Designing a minibinder for the DnaD domain protein of Gemella

A histidine, able both to hydrogen-bond and to lie against nonpolar groups, sits one helical turn from a tyrosine in our target, the DnaD domain protein from Gemella.

Target sequence: MQNVDFKGLFVEQDFLLNYSKYNLTKEEAFFLLQLNYISQQGTRQFNVKNFSAELSIPEEVFMNNIHKLYSKNIVSLSSNKYIVFNIGSQNKKYYTLKELCLLAEKIVNKLLTSKEMDIISSWIDKKFTKEEINEAFRISKNISYVNGILNNKPVEISKDLDEDDILNYDWLNK

Starting minibinder, 79 residues: MSEEEIKELVKIALDILAKIFKKFKKYGGYSIYEKMFYSAIRVKNNLNSKNPKYRKRREIYLKELIEDLKFLLLAVEDD

The predicted pose of the binder on its target:
Amino acid sequence: MQNVDFKGLFVEQDFLLNYSKYNLTKEEAFFLLQLNYISQQGTRQFNVKNFSAELSIPEEVFMNNIHKLYSKNIVSLSSNKYIVFNIGSQNKKYYTLKELCLLAEKIVNKLLTSKEMDIISSWIDKKFTKEEINEAFRISKNISYVNGILNNKPVEISKDLDEDDILNYDWLNK
Amino acid sequence: MSEEEIKELVKIALDILAKIFKKFKKYGGYSIYEKMFYSAIRVKNNLNSKNPKYRKRREIYLKELIEDLKFLLLAVEDD
């Protein structure tokens, strides 16, 4: 093997050592790193033909690999076909407390109470993303209700309803 | 979920599969497509099940299938 070009990817120690905590196999974790690199951290427009060619794998293999990451909520695609990484996020994936308080006050059209501020702060501590918080606020303008939505996400975790409640819930959320 | 709502979701799933199949035919084949196709057929064949637990499982799998199909369609679309 000839000398390696050191134009490369910096891999954080926590991911290198602890990727299995994200329910990733070794193969999936390596593909995630490859995908992050060739997509220029999600700033390059997604294209199956181009990306698979750069990795020297068939398009079918590429699609199988990225679908595995999607099914685990590790990656998604924006409507403009940019890859969104839900695990290797940078600081801009999260609100600061100041940003979140300003957003929440605008949405509820009042200053936040002390209790509401405590709720908002817990979202920062639990590392809910901007996307998760924004989606919950599209459902309700009530901070306590939004808190209930966030703490029961993702869907496969927040299942404490019996079958009758599930059927009625679907009707209520038309 | 009503039977009409379930039938509409199955129609949406099959429509998305048809669009993905056009791309699949162009590039040979995706094993993902075959898994999704069999999942949609399994849900369709269970539409007539009278077992309440089986109906509820069908609704969950159908919603998950549609989200998977939307991702695959977006990924393989040229435009």

All structures and effects on binding here are computed rather than measured, and they may be mistaken.

1. What happens when the starting binder receives Y27F in helix 1, I32L in helix 2, and F71Y and L74F in helix 3? It underperforms in silico, so we keep the starting design. Neither version can be placed reliably on the target, which leaves no contacts to explain the result.

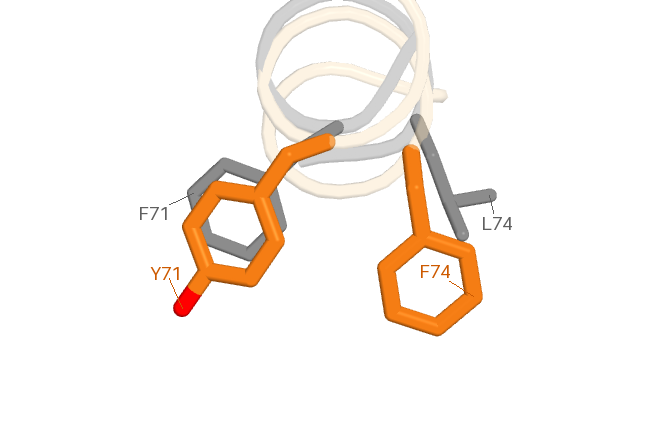
F71Y and L74F, with the old binder overlaid on the new pose and old side chains in gray, new ones in orange; target residues, blue in the close-ups, are too distant to appear here. Only one of the repeated predictions is pictured each time, with dashes for its possible hydrogen bonds; the text follows the consensus of the predictions, so the two can differ.

2. How does Y61F, in helix 3, compare with the starting design? Predicted affinity is higher, and the substitution is kept. The binder now has a credible placement, with F61 against the target's C101 and L102. This nonpolar patch may suit a ring that has no hydroxyl to bury, though we lack a reliable view of the tyrosine for comparison.

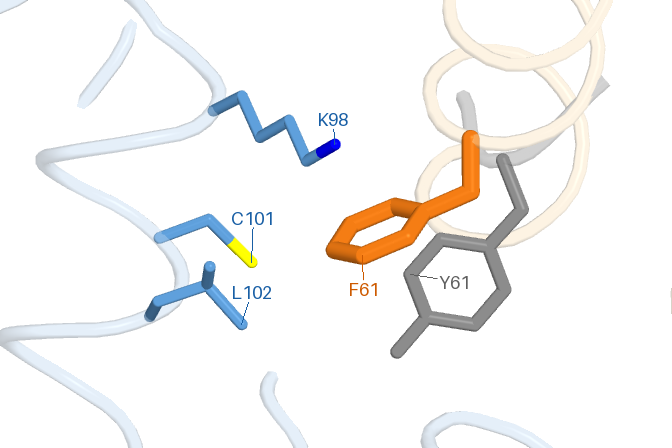
Y61F beside target K98, C101 and L102, with the old binder overlaid on the new pose.

3. What do N45R in helix 2 and E64A in helix 3 do together? They are predicted to improve binding, and both carry forward. Position 45 makes no lasting contact before or after. Binder E64 lies against target K98, which alanine only grazes, and binder M36 loses its contact with target H67. These diminished contacts do not account for the gain.

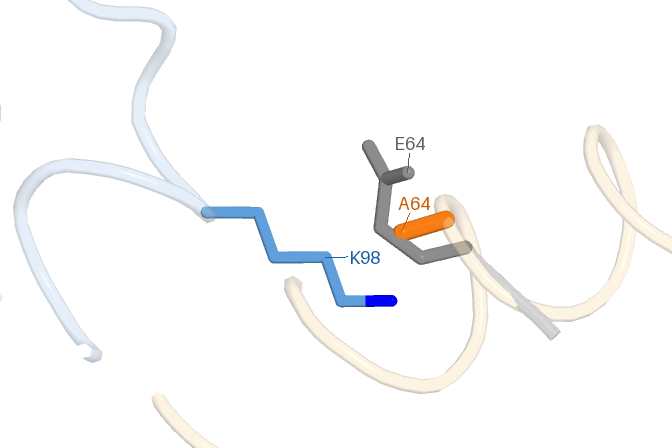
E64A beside target K98.

4. How does the binder fare with G29M and F37E in helix 2, plus E77Q in the terminal loop? It outperforms the best design so far in silico and replaces it. Where glycine only brushes target E60, M29 rests against the target's E59, E60 and M63. Position 37 stays off the interface, and position 77 keeps its backbone hydrogen bond to target K81. A flexible, nonpolar side chain filling empty space is a plausible explanation, but M29 is not tested alone.

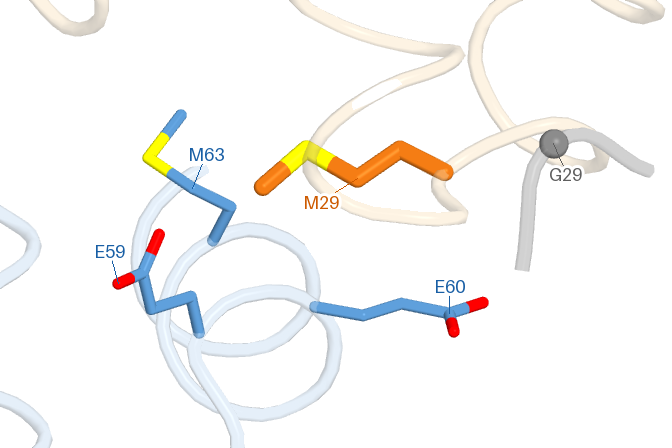
G29M with target E59, E60 and M63.

5. Does removing the last residue's side-chain charge, through D79N, matter? Predicted affinity is about the same, and D79 stays. Its salt bridge to target K81 gives way to hydrogen bonds and packing with target Q45 and K81, while binder S31 gains a backbone hydrogen bond to target E60. The neutral contacts seem to compensate for the charged one.

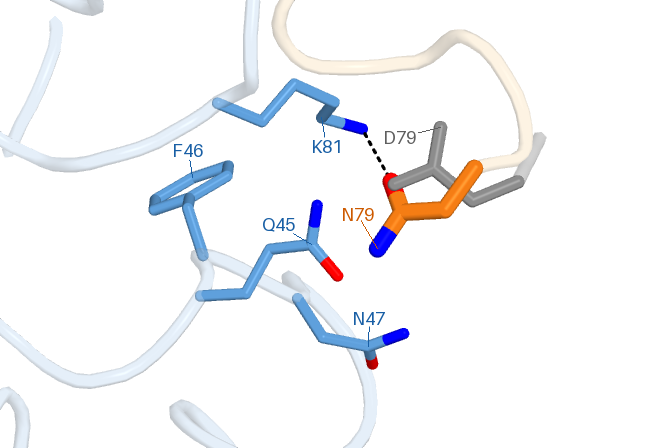
D79N among target Q45, F46, N47 and K81.

6. What is the effect of R55T in helix 3? The variant scores level with the best design so far and is set aside. Both residues hydrogen-bond to target S114 through their backbone, which probably explains why the side chain makes so little difference.

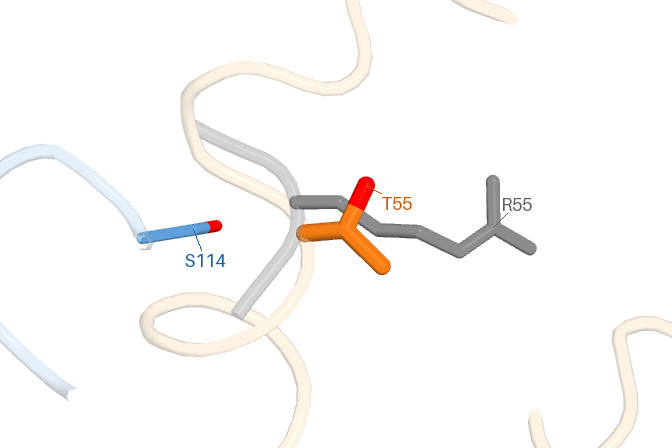
R55T near target S114.

7. What follows from L72Y, further along helix 3? This design is expected to be a much stronger binder, and Y72 is kept. Leucine simply leans on target H67, whereas tyrosine hydrogen-bonds to it and lies against target Y70. A ring with a polar tip appears well matched to this pair. The whole binder also shifts: its K26 gains a salt bridge to target E59, and its Y27 meets target V48 and E60. Binder I32, F71 and A75 lose their contacts with target N64, H67 and M63, respectively. Some of the benefit may therefore come from the new seating.

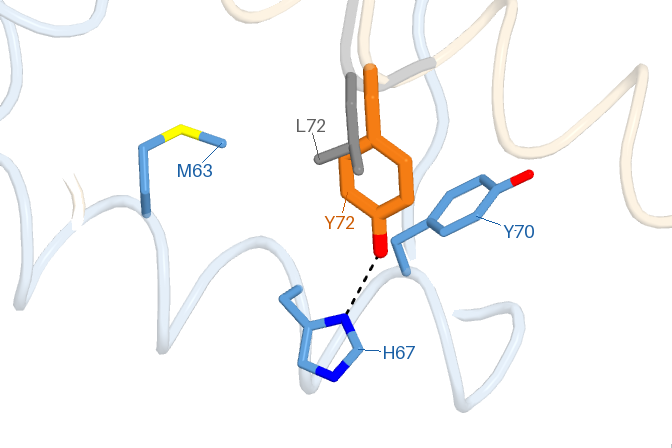
L72Y with target M63, H67 and Y70.

8. What if M29V in helix 2 accompanies K53R, K56I and R57K in helix 3? Predicted affinity is far lower, and all four are discarded. The binder moves, and V29 scarcely reaches target M63, where methionine touches both M63 and H67. Beforehand, binder K53 engages target T113 and S114, while binder K56 and R57 form salt bridges with target D118 and E105, respectively. None of their replacements holds a lasting contact. Binder K26 also parts from target E59, and binder Y54 from target L111 and L112. With losses so widespread, this step cannot single out one substitution.

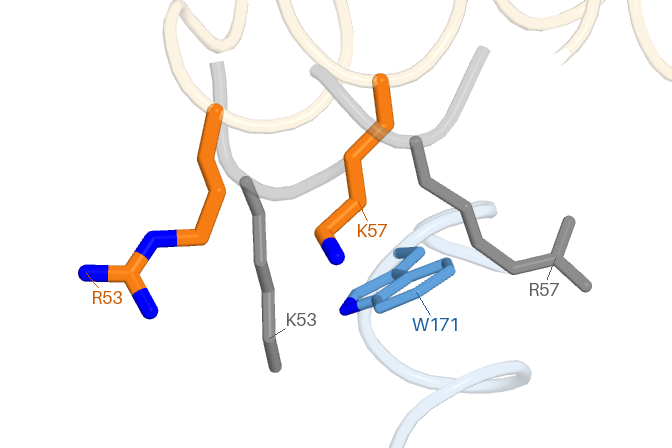
R57K and K53R with target W171, the old binder overlaid on the new pose.

9. How does the design respond to K53G, which removes that side chain entirely? There is little predicted change, and K53 remains. Lysine contacts target T113 and hydrogen-bonds through its backbone to target S114; glycine only skims these and nearby L112 and M117. Binder Y54 loses contacts and K56 loses a backbone hydrogen bond, but K56 gains target M117 and binder I60 gains target K98. The lysine looks dispensable, perhaps because its neighbors adjust.

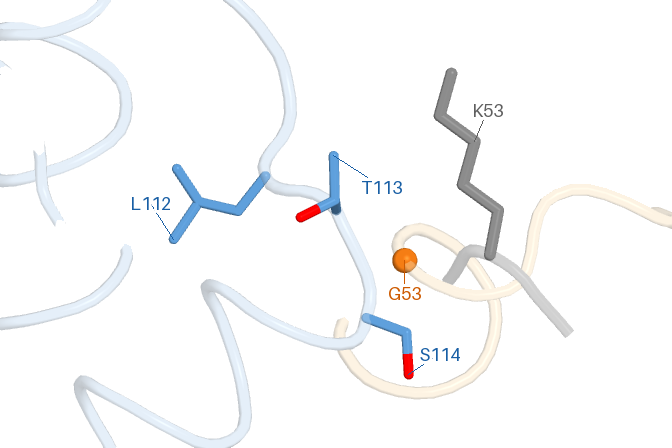
K53G beside target L112, T113 and S114.

10. What comes of combining K23F in helix 1, S39E in helix 2, R58A in helix 3 and D79N at the tail? The combination scores above the best design so far and is adopted. Positions 23 and 58 stay clear of the target, and E39 comes just within reach of target K98. N79 replaces the salt bridge to target K81 with a hydrogen bond and packing, and also bonds to the backbone of target F46. Binder K56 gains target M117, while binder K53 and Y54 give up target S114 and L112. D79N alone makes no clear difference in step 5, on an earlier design, so it cannot be given the credit here.

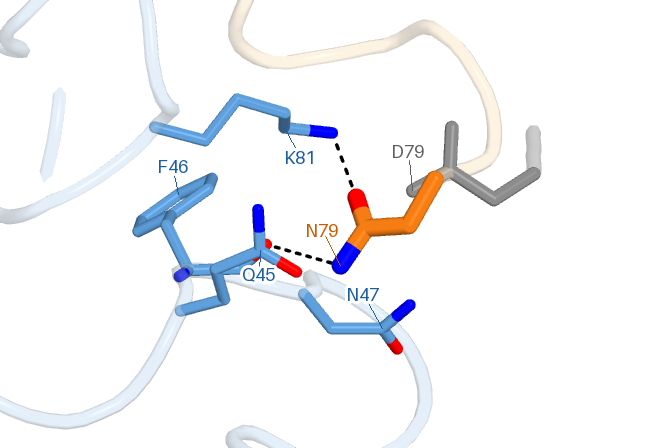
D79N with target Q45, F46, N47 and K81.

11. Do K22D in helix 1 and K35P in helix 2 change the picture? They are predicted to impair binding and are dropped. Neither position holds the target in either version, yet binder Y27 loses its contacts with target V48 and M63. Proline lacks the backbone NH that helices rely on, so P35 may distort the scaffold, although D22 could also contribute.

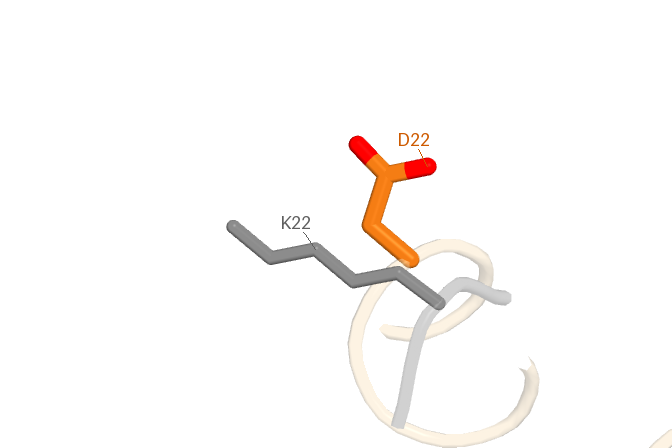
K22D, with no target residue near enough to show.

12. What does shortening a helix 2 side chain with I32V do? Predicted binding is essentially unchanged, and I32 is retained. Both branched, nonpolar residues sit against target H67, suggesting that this contact does not need isoleucine's extra carbon.

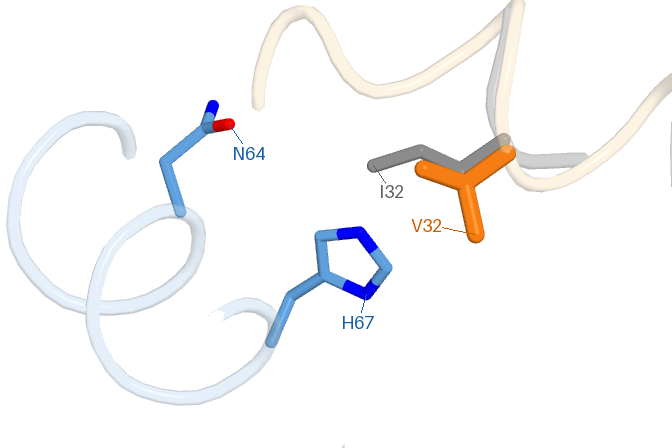
I32V next to target N64 and H67.

13. How does R57Y, in helix 3, turn out? The variant is expected to be a much weaker binder, so R57 stays. Arginine forms a salt bridge with target E105 and lies along target L111 and M117. Tyrosine instead touches target M117 and S121 and hydrogen-bonds to D118. The binder shifts, losing contacts with target L111 and T113, and new salt bridges from binder R42 and K53 to target E105 and D118 do not make up the difference. This spot seems to favor arginine's combination of reach and positive charge. Lysine's loss of contact in step 8 hints that charge alone may not suffice, though other substitutions cloud that comparison.

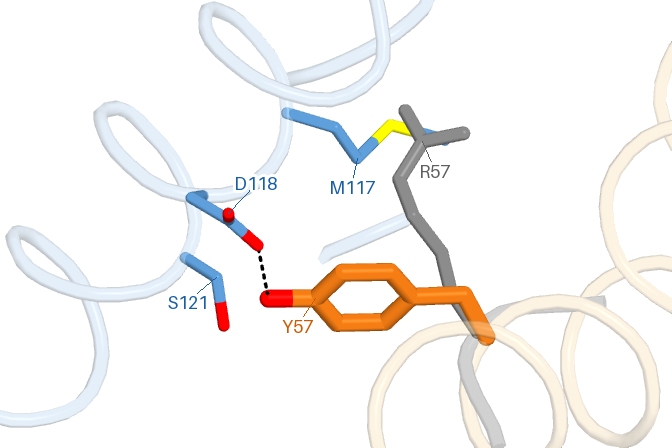
R57Y with target M117, D118 and S121, the old binder overlaid on the new pose.

14. What results from pairing Y27R in helix 1 with L74Y in helix 3? The pair underperforms by a wide margin in silico, and neither is kept. Y27 spreads across the target's V48, E59, E60 and M63 and makes a backbone hydrogen bond to its N64; arginine offers only a salt bridge to E59. Y74 retains leucine's contacts with target L77 and K81 and adds hydrogen bonds to the target backbone at S78, S79 and K81. Elsewhere, binder M29 and S31 gain contacts while I32, K56 and R57 lose some. Losing the broad aromatic contact at position 27 may be the main cost, but the two substitutions are not separated.

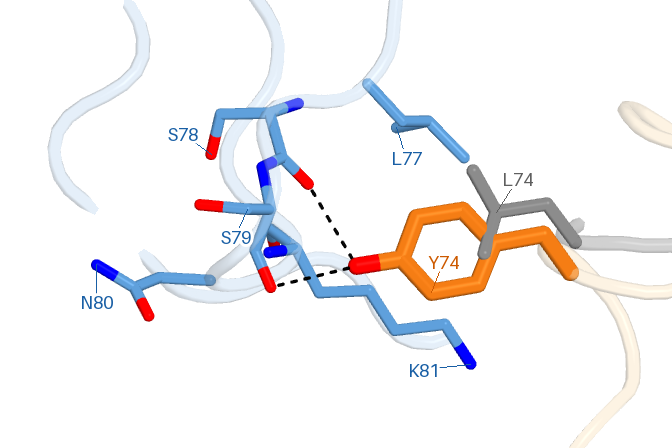
L74Y alongside target L77, S78, S79, N80 and K81.

15. What does P52D do near the start of helix 3? The two designs score about alike, and P52 is retained. Proline only grazes target S114, whereas aspartate hydrogen-bonds to it. At the rim of the interface, such a bond may merely replace one with water.

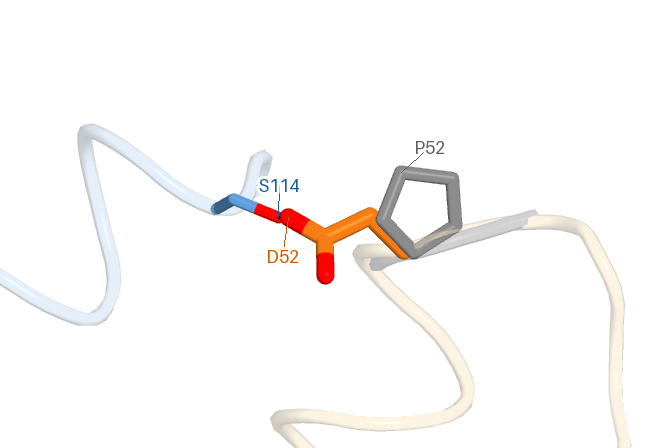
P52D near target S114.

The best design overall comes from step 10. It has a confidently modelled interface and far higher predicted affinity than the start, and it carries K23F, G29M, F37E, S39E, N45R, R58A, Y61F, E64A, L72Y, E77Q and D79N.

Final sequence: MSEEEIKELVKIALDILAKIFKFFKKYGMYSIYEKMEYEAIRVKRNLNSKNPKYRKRAEIFLKALIEDLKFYLLAVQDN

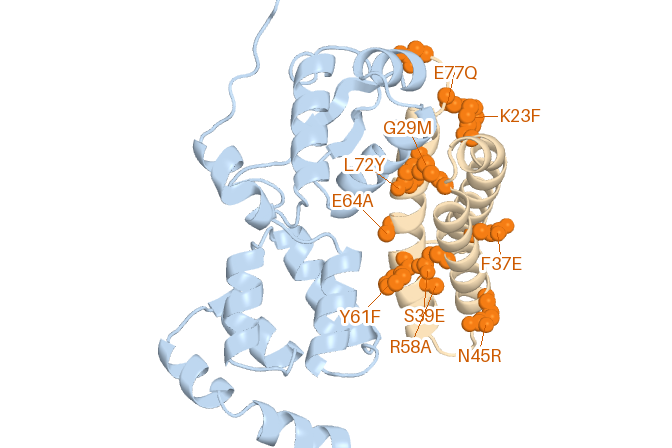
The final complex, with the target in pale blue, the binder in pale orange and the side chains that differ from the start as orange spheres.

The predictions favor a binder whose helix 3 carries most of the interface. Single substitutions give the firmest support to three choices: arginine at 57 for target E105, L111 and M117, phenylalanine at 61 for target C101 and L102, and tyrosine at 72 for target H67 and Y70. The modelled contacts also suggest lysine at 56 for target D118, a hydrogen-bonding residue at 68 for target Y70, and nonpolar side chains at 60, 71 and 74. Outside that helix, they point to an aromatic ring at 27 and methionine at 29 around target M63, with lysine at 26 facing target E59.

Binder positions 32, 52, 53, 55 and 79 tolerate the single substitutions tried. The predictions argue against tyrosine at 57 or 61. Less certainly, since these come in combinations, they disfavor arginine at 27, aromatic rings at 74, proline within helix 2, and changing K56 and R57 together. They also give little reward for a new hydrogen bond or salt bridge when it comes at the expense of well-fitted contacts elsewhere.